# Mutating a minibinder against a YqcC-like protein

The target is a YqcC-like domain-containing protein from Gammaproteobacteria.

Target sequence: MTKRTQLAGLLDDLQTELDQQGLWESMPPAPSAFDSQTPFFADTMAFTQWLQWVFIARFRAILDAQHPLPGQCDVAPMAEEALKEMDQETTQIIALLKQFDDHF

Starting binder: PNLKLLKKLEEKSQEKLDETPDEERYKKLKMYFDFFIMLVKNGKIELKNEEDVERFVKFAIFSVEVEEIYNQ

Computed backbone of the complex, before any changes:
Amino acid sequence: MTKRTQLAGLLDDLQTELDQQGLWESMPPAPSAFDSQTPFFADTMAFTQWLQWVFIARFRAILDAQHPLPGQCDVAPMAEEALKEMDQETTQIIALLKQFDDHF
Amino acid sequence: PNLKLLKKLEEKSQEKLDETPDEERYKKLKMYFDFFIMLVKNGKIELKNEEDVERFVKFAIFSVEVEEIYNQ
């Protein structure tokens, strides 16, 4: 269980960092936000909302259900572009996503 | 935008689509590739080198794969 345990730990670390930066939300977006047909729900969610409510939530569900993992993951480049002009410190968020990508 | 790299993204995206016989996966990949191409054309993301092209293609494949696994 080393790979899956490491990924679960990285998702926990990512949640902790988002929370420390004031980016972790206690209330989900409106249900209609999840009806988006746009990649990354870019028309209804900020990138950090997508990280919390889609990326982290779905990966946790995949791990909890013991489903097969995806064969590839390379989310860090998009995170670098989406977060580059935010007021918050995003260096650790990006570093954690790079570590996550490295397992694939 | 860097037109050479944009053309490379378009070519790599089409190459992957041509390798995709499953109709549902094809449609989803095309949505992601068209979205990334649009973002580059509109200056919302920058392609710095050929590695960036490869990484965005991989991210699209990943995104579709996660969706497929999640919806099982």
């Amino acid at each position: 269980m080393t790979k899956r345990t490491q990924l679960a730990g990285l998702l926990d670390d990512l949640q902790t960092e988002l929370d420390q930066q004031g980016l972790w939300e206690s209330m989900p977006p409106a249900p209609s936000a999840f009806d988006s047909q746009t990649p990354f729900f870019a028309d209804t969610m900020a990138f950090t909302q997508w990280l919390q409510w889609v990326f982290i939530a779905r990966f946790r569900a995949i791990l909890d259900a013991q489903h097969p993992l995806p064969g590839q993951c390379d989310v860090a480049p998009m995170a670098e572009e989406a977060l580059k002009e935010m007021d918050q410190e995003t260096t650790q968020i990006i570093a954690l996503l790079k570590q996550f990508d490295d397992h694939f | 935008p860097n037109l050479k790299l944009l053309k490379k993204l378009e070519e790599k995206s089409q190459e992957k689509l041509d390798e995709t016989p499953d109709e549902e996966r094809y449609k989803k990949l095309k949505m992601y590739f068209d979205f990334f191409i649009m973002l580059v054309k509109n200056g919302k993301i920058e392609l710095k080198n050929e590695e960036d092209v490869e990484r965005f293609v991989k991210f699209a494949i990943f995104s579709v794969e996660v969706e497929e696994i999640y919806n099982q």

All structures and effects on binding here are computed predictions, not measurements.

## E65M and Y70Q

Problem: In binder helix 3, Glu65 touches target Pro70 and hydrogen-bonds to the Gly71 backbone, while Tyr70 rests on target Arg58 and Ala61. How do methionine and glutamine fare?

Solution: The mutant ranks worse than the start, with no reliable pose. Losing the hydrogen bond or the ring could be responsible.

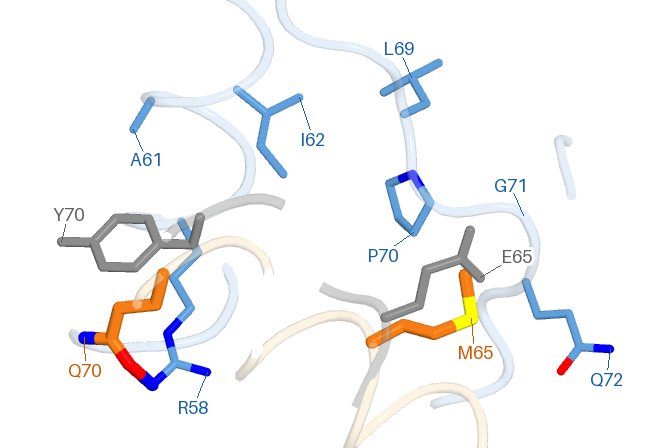
E65M and Y70Q near target Arg58, Ala61 and Pro70, with old side chains gray, new ones orange and target residues blue. Only one of the repeated predictions is pictured each time, with dashes for its possible hydrogen bonds; the text goes by what most predictions agree on, which may be fewer bonds.

## Y32F and E65F

Problem: Binder Tyr32, in helix 2, lies against target Pro39 and Phe40. What if it and Glu65 both become phenylalanine?

Solution: This ranks worse, and its placement is uncertain. Like methionine, phenylalanine at 65 lacks a hydrogen-bonding group for target Gly71, though Tyr32's hydroxyl may also matter.

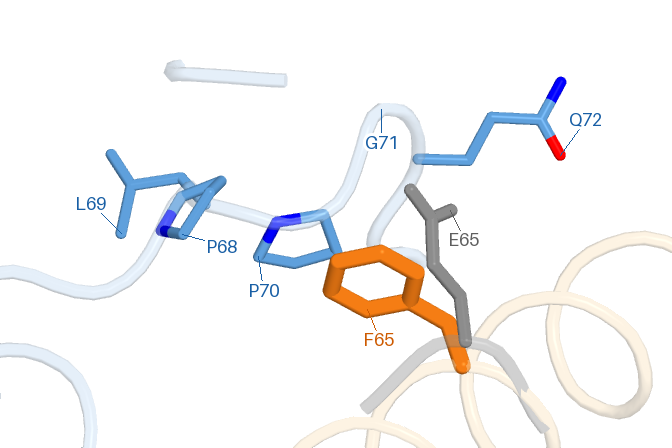
E65F beside target Pro70 and Gly71.

## E10K and K58R

Problem: Binder Glu10, in helix 1, has no steady target contact, and Lys58, in helix 3, grazes target Gln72 and Asp74. What do lysine and arginine change?

Solution: The mutant ranks better, and both mutations are kept. Binder Arg58 forms a salt bridge with target Asp74, plausibly through its longer reach. Lys10 makes no lasting contact.

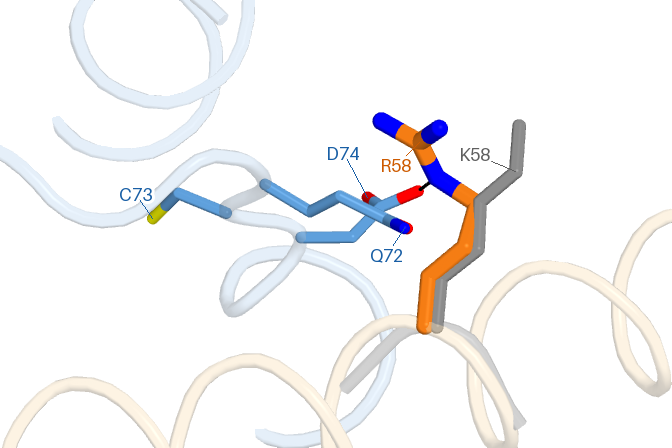
K58R beside target Gln72 and Asp74.

## Y32Q and F56Y

Problem: Binder Tyr32 covers target Pro39 and Phe40, and Phe56, in helix 3, meets target Pro77 and Met78. Do more polar replacements suit them?

Solution: Against the best design so far, the pair ranks worse and docks uncertainly. Glutamine gives up a ring against the target's loop, perhaps a greater disturbance than the hydroxyl added at 56.

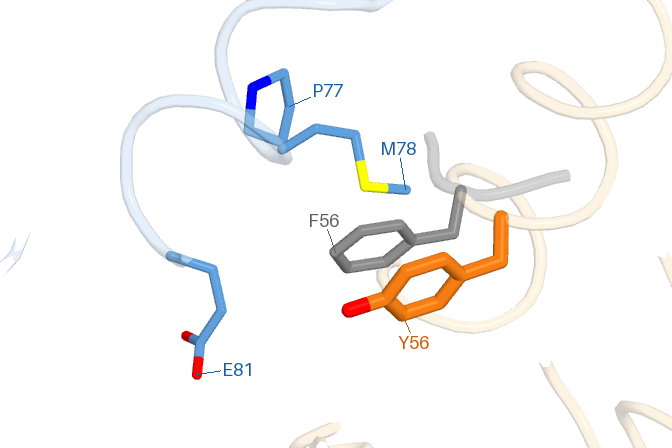
F56Y near target Pro77 and Met78.

## K16I, E19K and K28M

Problem: Binder Lys16 and Glu19, in helix 1, and Lys28, in helix 2, have no steady target partners. Does changing them matter?

Solution: It ranks worse. The replacements find no partners either, while binder Val66 gains contact with target Arg58. These contacts do not explain the decline.

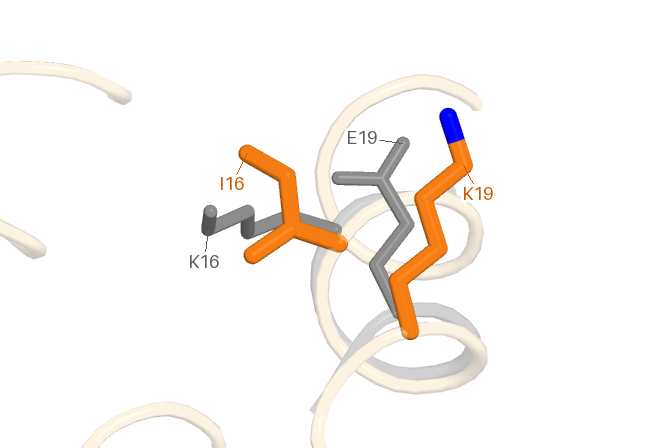
K16I and E19K, with no target residue close enough to draw.

## K44R, K48E and F56I

Problem: In a binder loop, Lys44 brushes target Glu81 and Lys48 forms a salt bridge with it. What happens when these change along with Phe56, which meets target Pro77 and Met78?

Solution: The mutant ranks far worse, without a dependable pose. Glu48 probably repels target Glu81, and isoleucine may cover Met78 poorly.

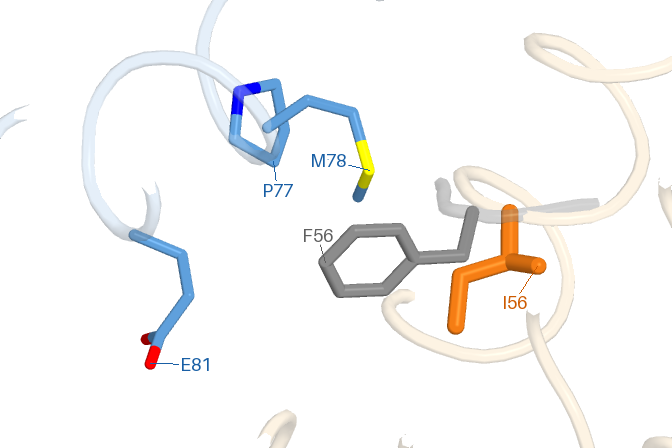
F56I near target Pro77, Met78 and Glu81.

## Y32F and R55K

Problem: Binder Arg55, in helix 3, touches target Pro77 and pairs with Asp74. Can lysine stand in, while Tyr32 loses its hydroxyl beside target Pro39 and Phe40?

Solution: Although conservative, the mutations rank worse and leave the pose unresolved. Both mutants carrying Y32F have declined, but neither isolates it.

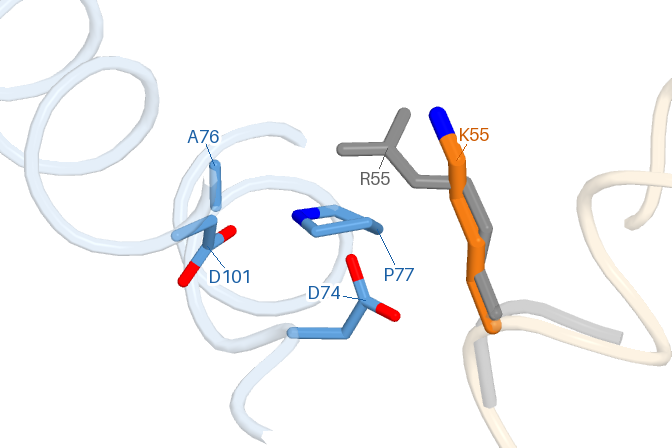
R55K near target Asp74 and Pro77.

## F35V and R58H

Problem: Binder Phe35, in helix 2, spans target Thr38, Pro39, Phe40 and Ala42, and binder Arg58 pairs with target Asp74. Will smaller residues serve?

Solution: They rank far worse, and no trustworthy pose emerges. Valine likely covers too little of the loop, and histidine is shorter than arginine and mostly uncharged.

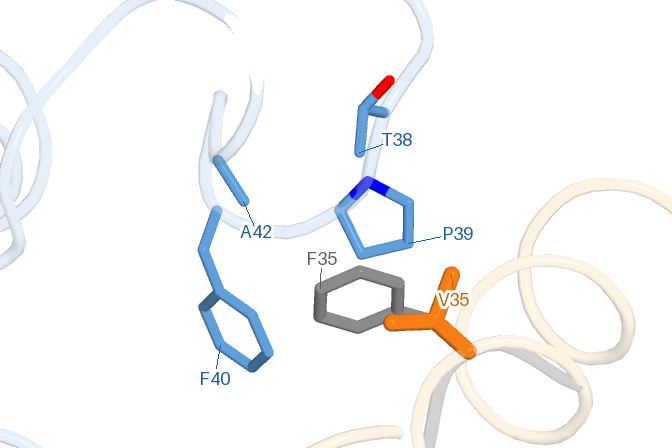
F35V, overlaid on the earlier pose, near target Pro39 and Phe40.

## R55Y and F59E

Problem: Binder Arg55 meets target Asp74 and Pro77. Binder Phe59, also in helix 3, nestles among target Phe40, Trp50, Asp74, Val75 and Met78. How do tyrosine and glutamate compare?

Solution: This mutant ranks far worse and cannot be placed reliably. A negative charge in a greasy pocket beside target Asp74 is a likely cause, though Tyr55 may contribute.

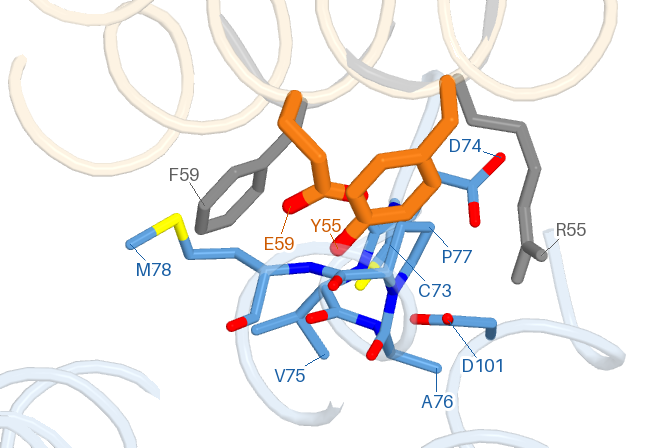
R55Y and F59E, overlaid on the earlier pose, near target Asp74 and Met78.

## F56L and I61A

Problem: In binder helix 3, Phe56 contacts target Pro77 and Met78, and Ile61 contacts target Gln72. What does trimming both do?

Solution: The result ranks far worse, with an uncertain pose. Both mutations remove nonpolar surface, which may loosen the helix's fit.

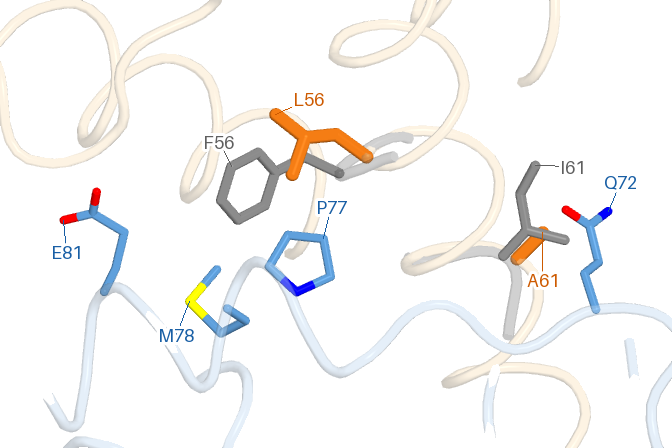
F56L and I61A near target Gln72, Pro77 and Met78.

## E65Q and V66F

Problem: Binder Glu65 and Val66, in helix 3, both touch target Pro70, and Glu65 hydrogen-bonds to Gly71. What follows from an amide at 65 and a ring at 66?

Solution: The mutant ranks better and becomes the best design so far. Gln65 preserves the hydrogen bond, while Phe66 reaches target Phe55, Arg58, Phe59 and Ile62. Filling this largely hydrophobic patch probably helps, although binder Ile69 loses target His67.

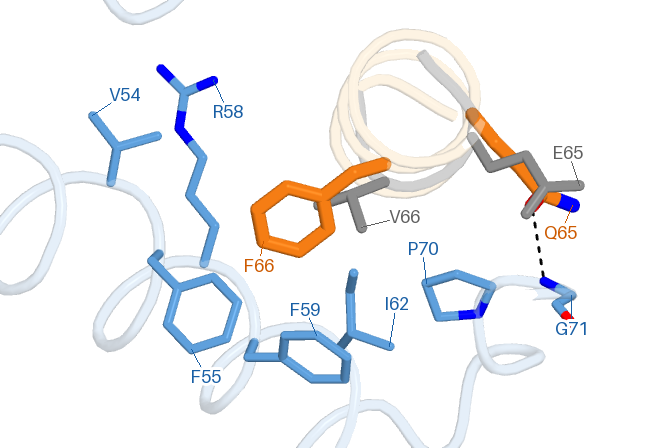
V66F and E65Q near target Phe55, Phe59 and Pro70.

## R55L and F62Y

Problem: Binder Arg55 now leans on target Asp74 and Pro77. Binder Phe62, in helix 3, sits among target Phe55, Phe59, Pro70, Gln72 and Cys73. Are leucine and tyrosine tolerated?

Solution: Together they rank far worse, giving no dependable pose. The pocket may lack room for a hydroxyl, but Leu55's part cannot be separated.

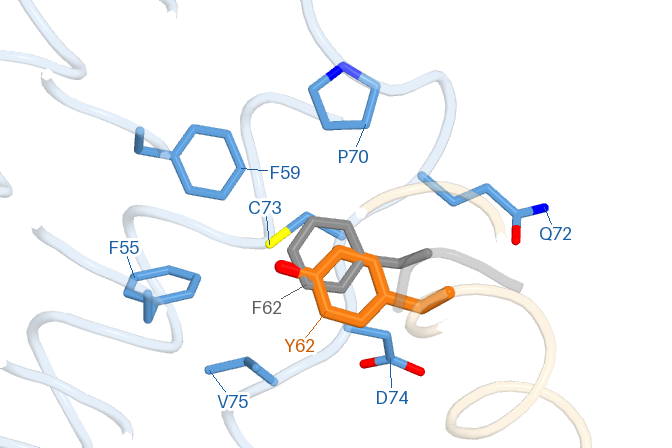
F62Y among target Phe55, Phe59 and Cys73.

## F35M and K48P

Problem: Binder Phe35 covers target Pro39, Phe40 and Ala42, and Lys48 pairs with target Glu81. How do methionine and proline perform?

Solution: They rank far worse. Met35 retains only target Pro39, and Pro48 loses the salt bridge. These losses apparently outweigh a new contact between binder Phe62 and target Val75.

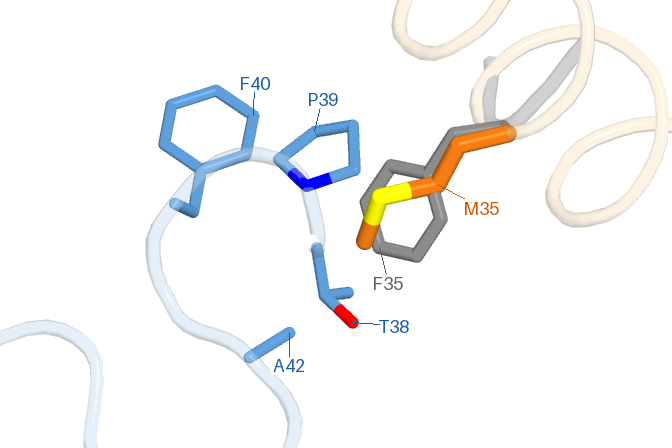
F35M beside target Pro39 and Phe40.

## Q65F and F66G

Problem: Binder Gln65 hydrogen-bonds to target Gly71, and Phe66 fills the patch around target Phe55 and Ile62. What if the ring moves to 65, leaving glycine at 66?

Solution: The mutant ranks far worse, and its pose is unreliable. It presumably forfeits both interactions, and glycine tends to destabilize helices.

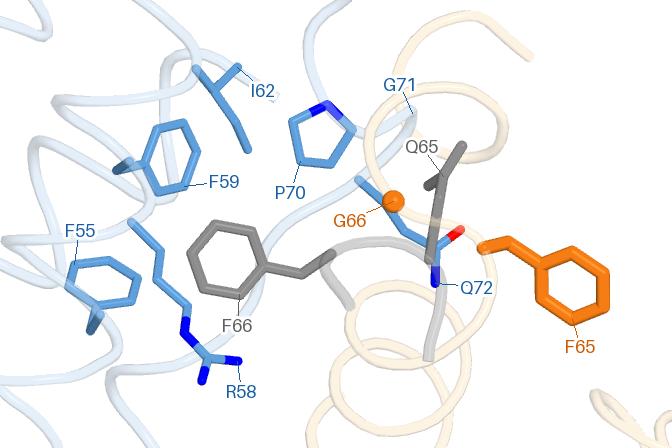
F66G and Q65F, overlaid on the earlier pose, near target Phe55, Ile62 and Gly71.

## E46K and S63I

Problem: Binder Glu46, in the loop, makes a backbone hydrogen bond with target Glu81, and Ser63, in helix 3, skims target Phe40. What do lysine and isoleucine bring?

Solution: This pair ranks worse. Lys46 keeps the hydrogen bond, Ile63 reaches target Trp50, and binder Met31 gains target Pro39. However, binder Lys48 loses its salt bridge to Glu81, which may offset those gains.

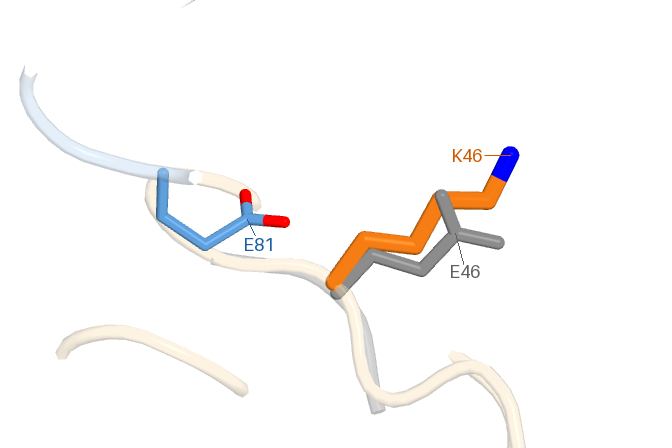
E46K beside target Glu81.

## M31K and R55M

Problem: Binder Met31, in helix 2, touches target Gln37, while Arg55 lies on target Asp74 and Pro77. What if one gains a charge and the other loses it?

Solution: The mutant ranks better, so both mutations stay. Lys31 hydrogen-bonds to target Gln37, including its backbone, and touches Pro39, while Met55 retains Pro77. The new hydrogen bonds may explain the gain, though neighboring contacts also shift.

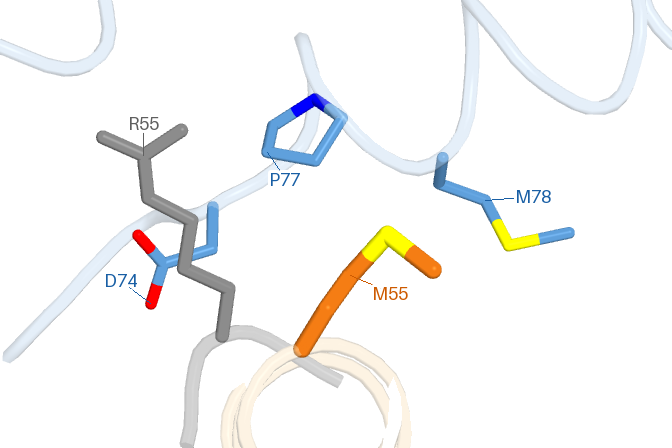
R55M near target Asp74 and Pro77.

## I45V and F59M

Problem: Binder Ile45, in the loop, scarcely reaches target Glu81, and binder Phe59 contacts target Phe40, Trp50, Val75 and Met78. Can valine and methionine substitute?

Solution: They rank worse. Val45 settles against target Glu81, but Met59 touches only Asp74 and Met78. Losing contact with the target's aromatic rings suggests that this pocket prefers phenylalanine.

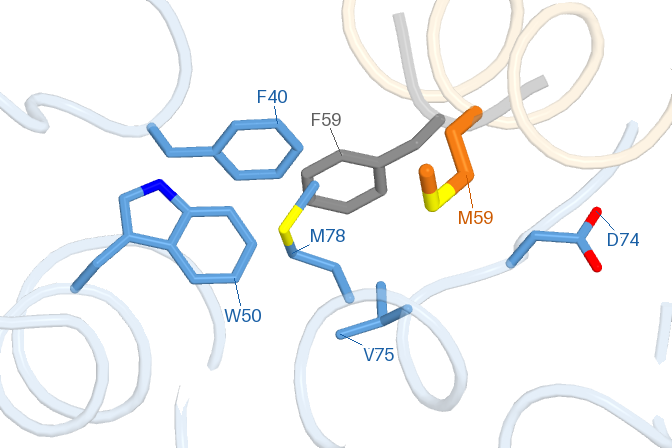
F59M near target Phe40, Trp50 and Met78.

## F36I, F56Y and Q65E

Problem: Binder Phe36, in helix 2, touches target Phe40 and Met78, Phe56 touches Met78, and Gln65 hydrogen-bonds to target Gly71. How does this combination fare?

Solution: It ranks far better, and all three mutations are kept. Ile36 retains only target Phe40, while Tyr56 and Glu65 preserve their predecessors' contacts. Binder Phe62 gains target Trp50 and Met55 gains Glu81, but binder Asp52 approaches that same negative residue. The contacts do not clearly explain so large a gain. Tyr56's presence here points toward Y32Q as the earlier liability, although the background differs.

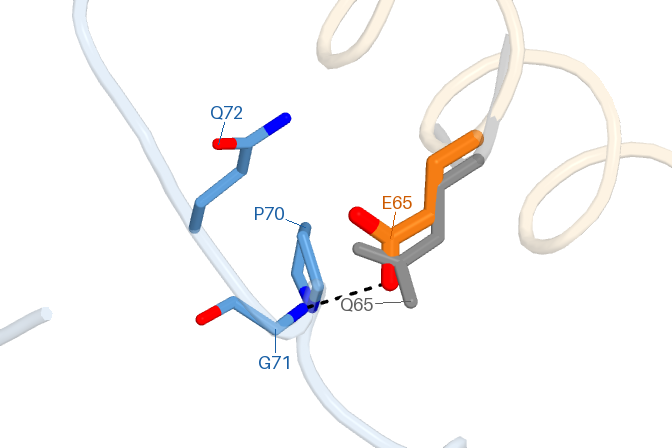
Q65E beside target Pro70 and Gly71.

## Y56F and F66V

Problem: Binder Tyr56 touches target Met78, and Phe66 contacts target Val54, Phe55, Arg58, Phe59 and Ile62. What does restoring the starting residues do?

Solution: The mutant ranks worse than the best design so far. Phe56 adds target Pro77 and some like-charge contacts disappear, but Val66 reaches only target Pro70. Vacating the hydrophobic patch is the likely cost.

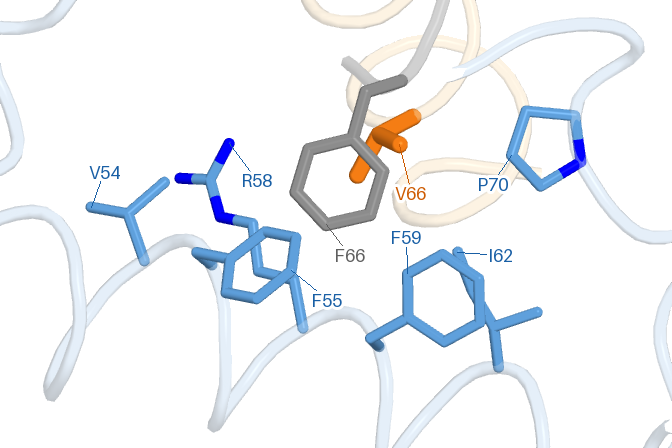
F66V near target Phe55, Ile62 and Pro70.

## The final design

The best design overall carries E10K, M31K, F36I, R55M, F56Y, K58R and V66F. It ranks far better than the start, with a confidently predicted interface.

Final binder: PNLKLLKKLKEKSQEKLDETPDEERYKKLKKYFDFIIMLVKNGKIELKNEEDVEMYVRFAIFSVEFEEIYNQ

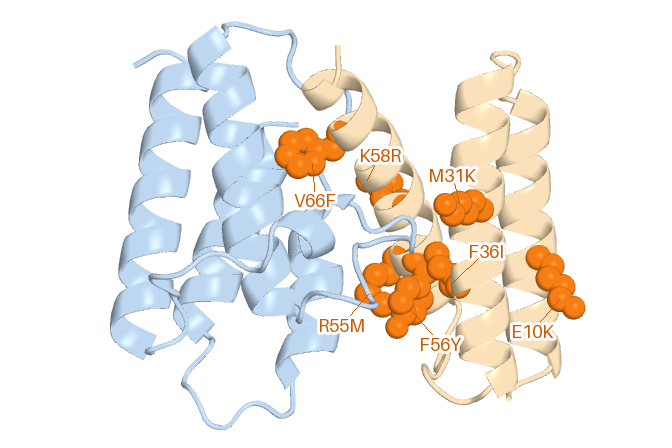
The final complex, with the target pale blue, the binder pale orange and side chains that differ from the start as orange spheres.

## What this target wants

The predictions favor an aromatic face on binder helix 3: Phe59 against target Phe40, Trp50 and Met78, Phe62 against target Trp50, Phe55 and Pro70, and Phe66 on the patch around target Val54 and Ile62. Met55 and a ring at 56 cover target Met78, while binder Tyr32 and Phe35 cover the target's Pro39 and Phe40 loop.

Around this core, they favor binder Lys31 for target Gln37, Lys48 for Glu81, Arg58 for Asp74, and glutamate or glutamine at 65 for the Gly71 backbone.

They argue against shrinking the rings at binder positions 35, 56, 59 and 66, adding charge at 59 or a hydroxyl at 62, making 65 nonpolar, and replacing Tyr32 or Lys48. Because every mutant combines mutations, each single-position preference remains an inference.